Side-chain replacements in a nanobody against a tail fibers protein

The target is a tail fibers protein, or possibly one domain of it, and the binder is a 122-residue nanobody (VHH).

Target sequence: MSDVKTKKGTSIQNDGLFATKPIITLNLSSPTKEIRLLHVESQKYIRLIGTYTTDEIKIDMATGKITQNGRNILGDLDMVNSRYFELLPGKNTLQCDNATITTDFREVYL

Starting nanobody: QVQLQESGGGSVQPGGSLTLSCAASGYTNSGVYIGWFRQAPGKENEGVAAINMKRGTPTYADSVKGRFTISRDNAKDTVYLRMNSLKPEDTAIYYCASMELGALTGSVQIYWGQGTQVTVSS

This is the structural model for those sequences.
């Protein structure tokens, strides 16, 4: 059994029994050359290096696909230092400067 | 199908140097990075260095910055890792890896070589 949820903000509650791989949407509020999306509880982050102005960045933790306004930007990923992450059961805290965060995820029950 | 072949591993004293090579074949335009990962006994796999195959831009783990240099031969699909000032903690199996986006699945695929041993000891 599972439910699909969409949550805006930096605090994401996963009430499921299992870790789940979300889709994270970042809407940038200011120009930047570096994006860091941190999952505080695991200390894993996604680091993107590029040129970003007015952008929707979408990161699919299940497939690994990363897009900028729908265009594939996997080439911006710092492959060495980045780690795709999951939302753990319980409280999850996401941090990303200069962005609003929307999280789409599945809660999985027994 | 991408195939990766590592070479250049061996034993060296602390402070020494080695150069690893990764020959890639079957590489496609959807390939994004070729890089190096390492695993020491009892430790997690960690990234070492990678090079963007379009831009040629390198990235490094903090633990190897200033000591290791990754480069690509523009005429070949071969990537090199020059390792200087080697330390005992650099001892590991070094794996070449290629990252690409699968055209039909839309999912990232990672291809691994078989690994080459680097040993740094007195």
């Amino acid at each position: 059994m599972s439910d699909v949820k969409t949550k805006k903000g930096t605090s994401i509650q996963n009430d499921g029994l299992f870790a789940t791989k979300p889709i994270i949407t970042l809407n940038l509020s200011s120009p930047t050359k570096e994006i860091r999306l941190l999952h505080v509880e695991s200390q894993k982050y996604i680091r993107l290096i590029g040129t970003y102005t007015t952008d929707e960045i979408k990161i699919d933790m299940a497939t690994g696909k990363i897009t900028q306004n729908g265009r594939n930007i996997l080439g911006d990923l710092d492959m060495v230092n980045s780690r795709y992450f999951e939302l753990l059961p319980g409280k999850n805290t996401l941090q990303c400067d200069n962005a609003t965060i929307t999280t789409d995820f599945r809660e999985v029950y027994l | 199908q991408v195939q990766l072949q590592e070479s250049g591993g061996g034993s060296v004293q602390p402070g020494g140097s080695l150069t690893l090579s990764c020959a890639a074949s079957g590489y496609t335009n959807s390939g994004v990075y070729i890089g190096w990962f390492r695993q020491a006994p009892g430790k997690e796999n960690e990234g070492v260095a990678a090079i963007n195959m379009k831009r040629g831009t390198p990235t490094y783990a903090d633990s190897v910055k200033g000591r290791f240099t990754i480069s690509r031969d523009n005429a070949k699909d071969t990537v090199y890792l020059r390792m200087n000032s080697l330390k005992p903690e650099d001892t590991a199996i070094y794996y070449c890896a290629s990252m690409e986006l699968g055209a039909l699945t839309g999912s990232v695929q990672i291809y691994w070589g078989q690994g080459t041993q680097v040993t740094v000891s007195s």

Both chains are numbered sequentially, without an antibody numbering scheme. All structures here are models, and every effect on binding is calculated, with no experiment behind it.

The site centers on the target's helical Leu74, Gly75 and Asp76 and the following loop, from Leu77 to Asn81. It also includes Ile49 on a strand, Asn72 in a loop, and the segment from Ala62 to Lys65.

At the start, the nanobody's Tyr33, Phe37, Ala50 and Met99 gather around target Met79. Its Tyr33, Asn52 and Arg55 hydrogen-bond to the backbone of target Gly75, and Arg55 also forms a salt bridge with target Asp76. Each nanobody mutant is compared with the reference, the best design so far, which is initially the starting sequence.

1. P58T replaces a CDR2 proline that has no lasting contact with the target. The mutant is a better predicted binder and becomes the reference. Thr58 makes no lasting contact either, but its neighbor Thr59 gains a hydrogen bond to target Asp78. Removing the rigid proline may let the backbone position that neighbor more favorably.

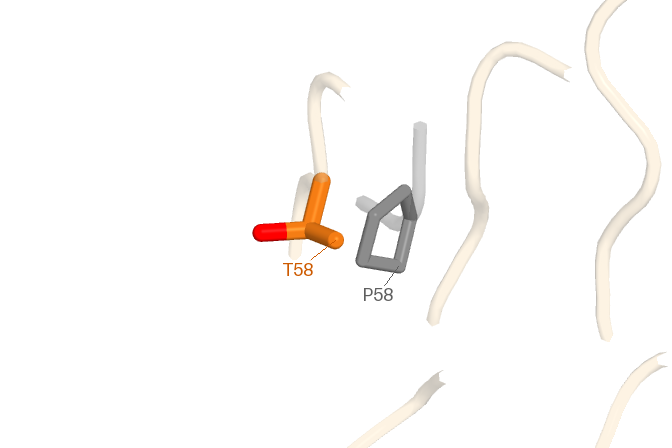
P58T, with the old side chain gray and the new one orange; target residues, blue in close-ups, are too distant to appear here. In every panel, a dashed line is a polar contact in that particular model; the discussion ignores those that don't recur across predictions.

2. S107F puts an aromatic ring in place of a CDR3 serine that rests against target Thr63. The modelled interface improves, and the replacement is kept. Phe107 lies against both Ala62 and Thr63 of the target, probably covering nonpolar surface that serine is too small to reach. This apparently outweighs the loss of packing between nanobody Met99 and target Leu74.

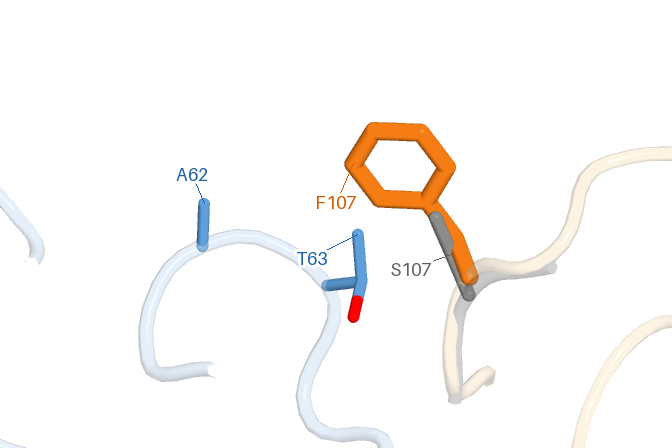
S107F beside target Ala62 and Thr63.

3. T28G removes the side chain of a CDR1 threonine that does not engage the target. Predicted binding is about the same, so the reference stands. Gly28 is likewise out of contact, suggesting that this side chain contributes little.

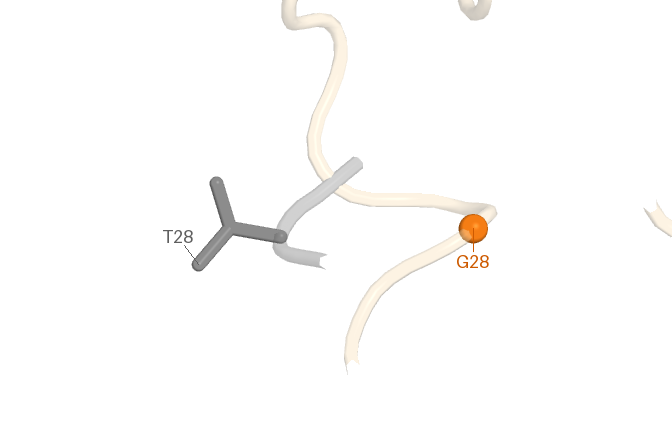
T28G, with the old binder overlaid on the new pose and no target residue in range.

4. G106P replaces a CDR3 glycine that only brushes target Thr63. The calculation disfavors the mutant, and it is dropped. Pro106 grazes target Thr63 and Lys65, which does not explain the decline. Proline restricts backbone angles and lacks an amide hydrogen, so it may disturb the loop leading into nanobody Phe107 and Val108.

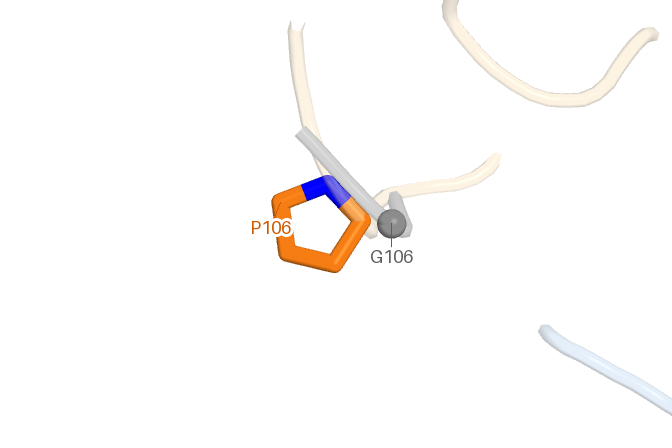
G106P, with no target residue near enough to draw.

5. G31I adds a branched side chain at a CDR1 glycine in faint contact with target Leu74 and Gly75. The mutant is level with the reference by the score and is not kept. Ile31 finds no stable contact. Nanobody Val32 gains packing on target Leu74, and nanobody Tyr33 gains hydrogen bonds to the backbone of target Leu74 and Gly75. However, nanobody Thr57 loses its packing on target Ile49, while nanobody Thr59 and Tyr60 lose hydrogen bonds to target Asp78 and Asn81. The gains and losses plausibly cancel.

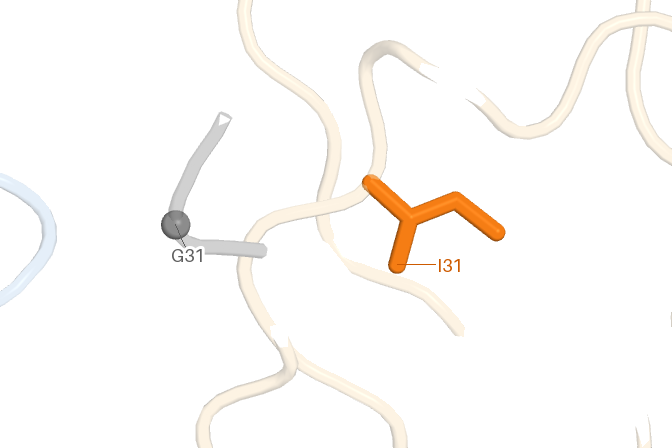
G31I, with the old binder superposed on the new pose and no target residue nearby.

6. Y33L exchanges a CDR1 tyrosine for leucine. In the current reference, the tyrosine sits against target Gly75, Leu77 and Met79 without its initial hydrogen bonds. The mutant is favored by the calculation and is carried forward. Leu33 touches the same residues, so the contacts alone do not explain the gain. A smaller aliphatic group may fit this largely nonpolar patch more easily, with no hydroxyl needing a partner.

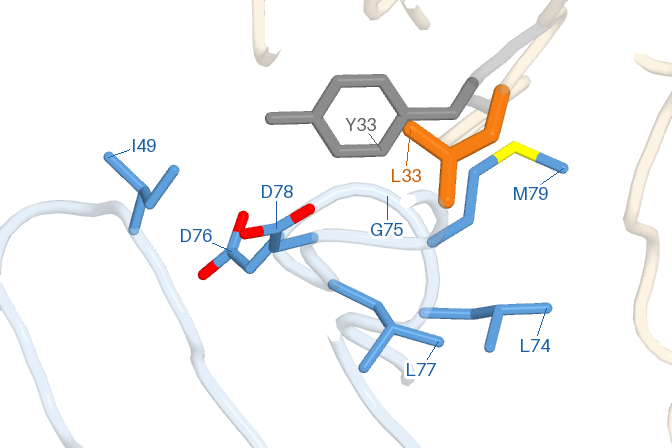
Y33L among target Ile49 and residues Leu74 through Met79.

7. T57V swaps a hydroxyl for a methyl group on a CDR2 threonine that leans on target Ile49. The calculation shows no clear preference, and threonine stays. Val57 keeps the contact, as might be expected from its similar shape.

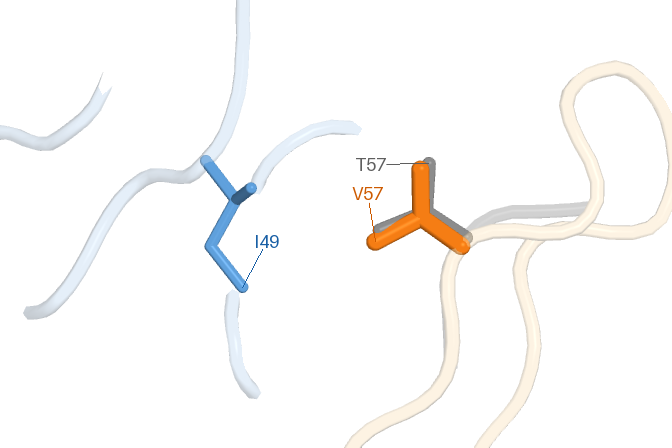
T57V next to target Ile49.

8. L101I moves the branch point of a CDR3 leucine lying against target Lys65 and Asn72. Predicted binding hardly changes, and the reference is retained. Ile101 holds neither contact consistently, which suggests that this packing against polar residues is worth little.

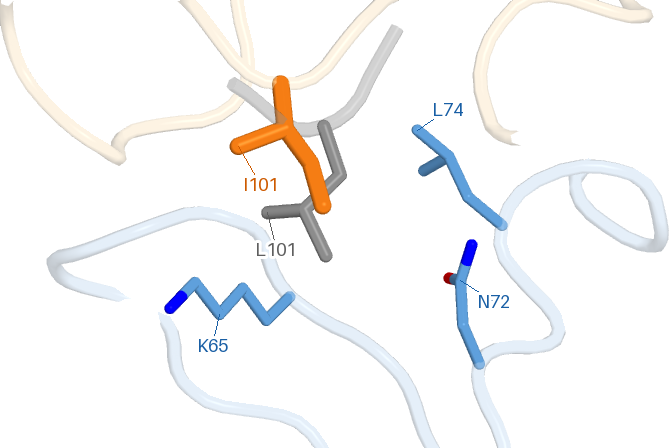
L101I with target Lys65, Asn72 and Leu74.

9. G106S gives a small polar side chain to the glycine that skims target Thr63. The result is a tie by the score, so glycine remains. Ser106 lightly touches target Thr63 and Lys65, just as proline does. This supports the idea that proline's penalty comes from its backbone.

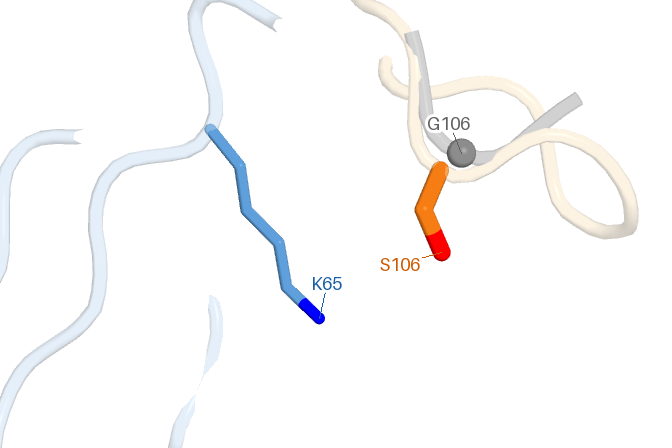
G106S near target Lys65.

10. G106Q places a longer polar side chain on the same glycine at the edge of target Thr63. The mutant is an equivalent predicted binder and is set aside. Gln106 does hydrogen-bond to target Lys65, but such a bond between flexible side chains may only repay the cost of ordering them and displacing water.

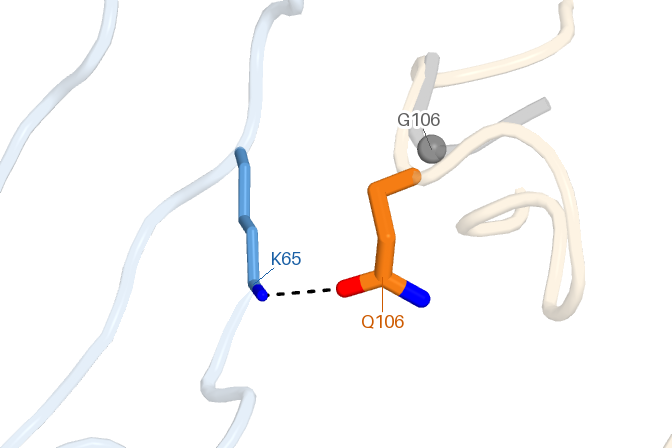
G106Q and target Lys65.

11. T57F introduces a large ring where threonine meets target Ile49. The modelled interface neither improves nor deteriorates, leaving the reference in place. Phe57 still contacts Ile49 and gains no other partner, so the position seems to have room for bulk without rewarding it.

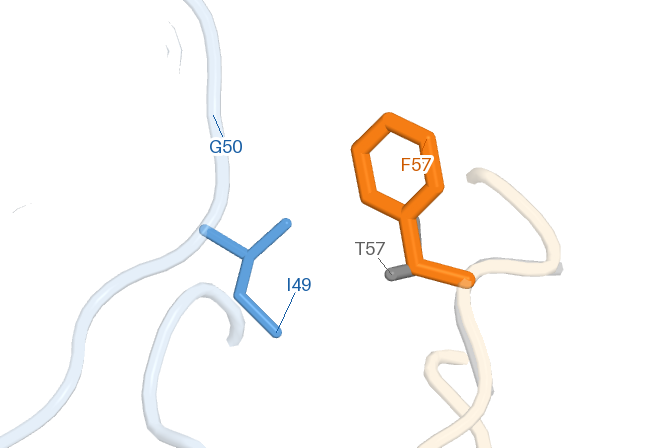
T57F alongside target Ile49 and Gly50.

12. G31A adds a methyl group to Gly31, which has no persistent target contact in the present reference. The calculation rates the two designs alike, and alanine is not adopted. Ala31 also stays out of contact, the likely reason it makes no difference.

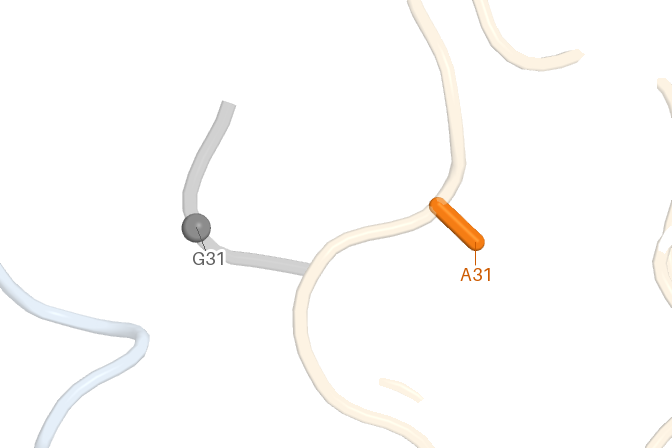
G31A, with the old binder aligned to the new pose and no target residue within reach.

13. G31P puts proline at that same noncontacting glycine. Expected binding is essentially unchanged, as is the reference. Pro31 forms no regular contact with the target. The backbone here appears to accept a constraint that position 106 does not.

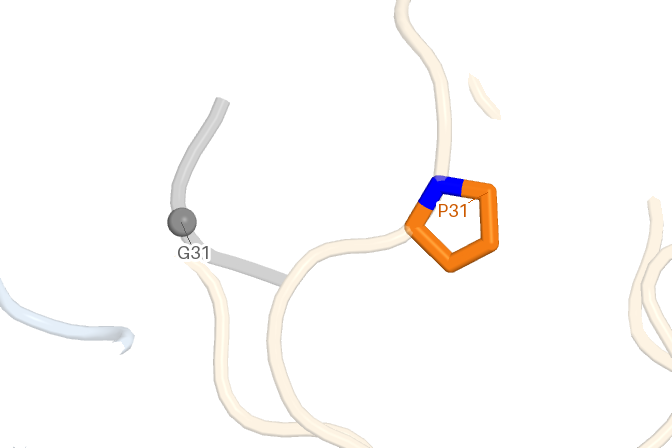
G31P, with the old binder placed on the new pose and no target residue close by.

14. L101M substitutes an unbranched side chain for the leucine touching target Lys65 and Asn72. The mutant is neither superior nor inferior by the score, and leucine is kept. Met101 retains only the Lys65 contact, again implying that packing on Asn72 is dispensable.

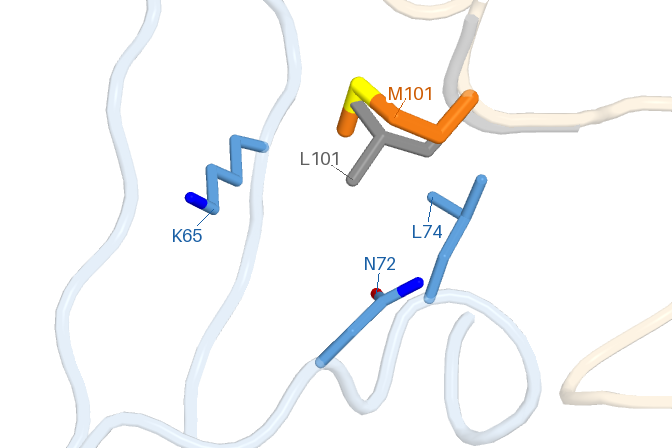
L101M with target Lys65, Asn72 and Leu74.

15. A50Y replaces a CDR2 alanine that sits against target Met79. The mutant is a far poorer predicted binder and is discarded. Yet Tyr50 contacts target Leu77, Asp78, Met79 and Val80, and hydrogen-bonds to the backbone of Leu77 and Asp78. Nanobody Asn52 gains packing on target Gly75, while the backbone of nanobody Tyr60 loses its hydrogen bond to target Asn81. The ring probably crowds a closely fitted region, so its added contacts may come at the price of strain.

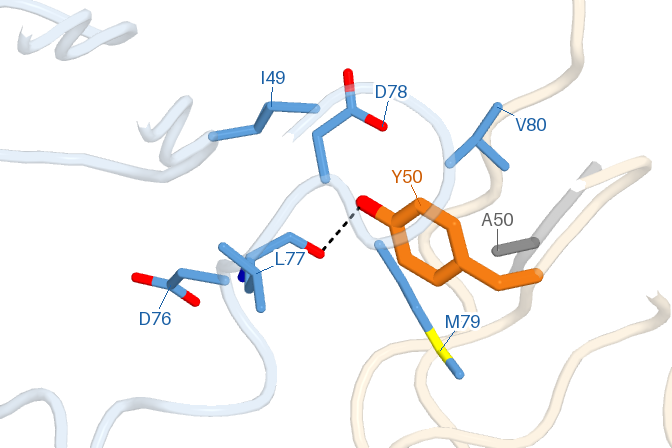
A50Y among target Ile49 and residues Asp76 through Val80.

16. E100Y exchanges a CDR3 glutamate, in marginal contact with target Leu74, for tyrosine. The calculation finds little difference, and glutamate stays. Tyr100 is just as marginal a partner for Leu74, so neither the charge nor the ring seems to matter much here.

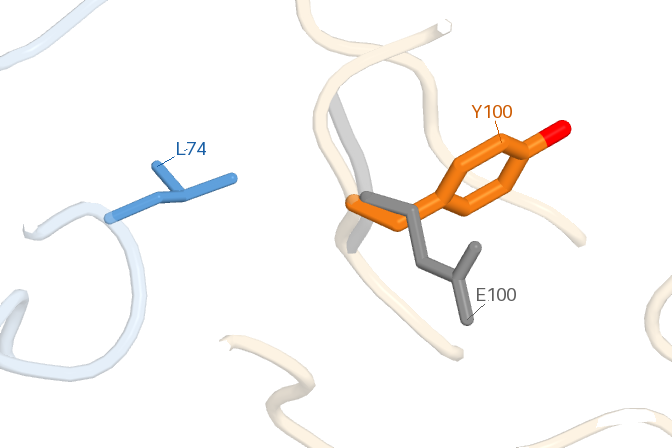
E100Y near target Leu74.

The best design overall is mutant 6, which combines P58T, S107F and Y33L. It is a far better predicted binder than the starting nanobody, and its interface is modelled with confidence.

Final nanobody: QVQLQESGGGSVQPGGSLTLSCAASGYTNSGVLIGWFRQAPGKENEGVAAINMKRGTTTYADSVKGRFTISRDNAKDTVYLRMNSLKPEDTAIYYCASMELGALTGFVQIYWGQGTQVTVSS

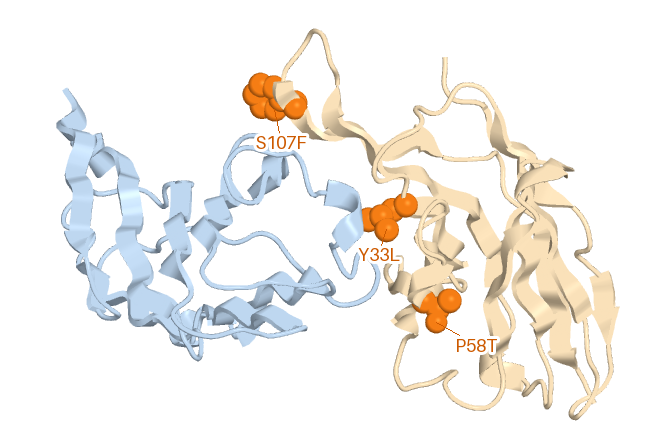
The final complex, with the target pale blue, the nanobody pale orange, and the side chains from Y33L, P58T and S107F as orange spheres.

For this target, the predictions favor a closely fitted nonpolar center. Nanobody Leu33, Phe37, Ala50 and Met99 surround target Met79, with Leu33 and Met99 also reaching target Leu77. Leucine is preferred to tyrosine at position 33, and small alanine is strongly preferred to tyrosine at position 50. At position 107, a phenylalanine covering target Ala62 and Thr63 is favored over serine. Beside it, nanobody Val108 pairs its backbone with that of target Thr63 and rests on target Gly64 and Leu74.

Polar contacts complete the modelled interface. Nanobody Asn52 bonds to the backbone of target Gly75, and nanobody Arg55 to target Asp76 and the Ile49 backbone. The nanobody's Thr59 and Tyr60 backbone bond to target Asp78 and Asn81, respectively. These nanobody residues are never replaced, so their importance is inferred from the structure, although threonine is favored over proline at neighboring position 58.

The replacements tried at nanobody positions 28, 31, 57, 100 and 101 make little predicted difference. The calculations argue against proline at position 106 and, most strongly, against a bulky ring at position 50, even when it adds contacts.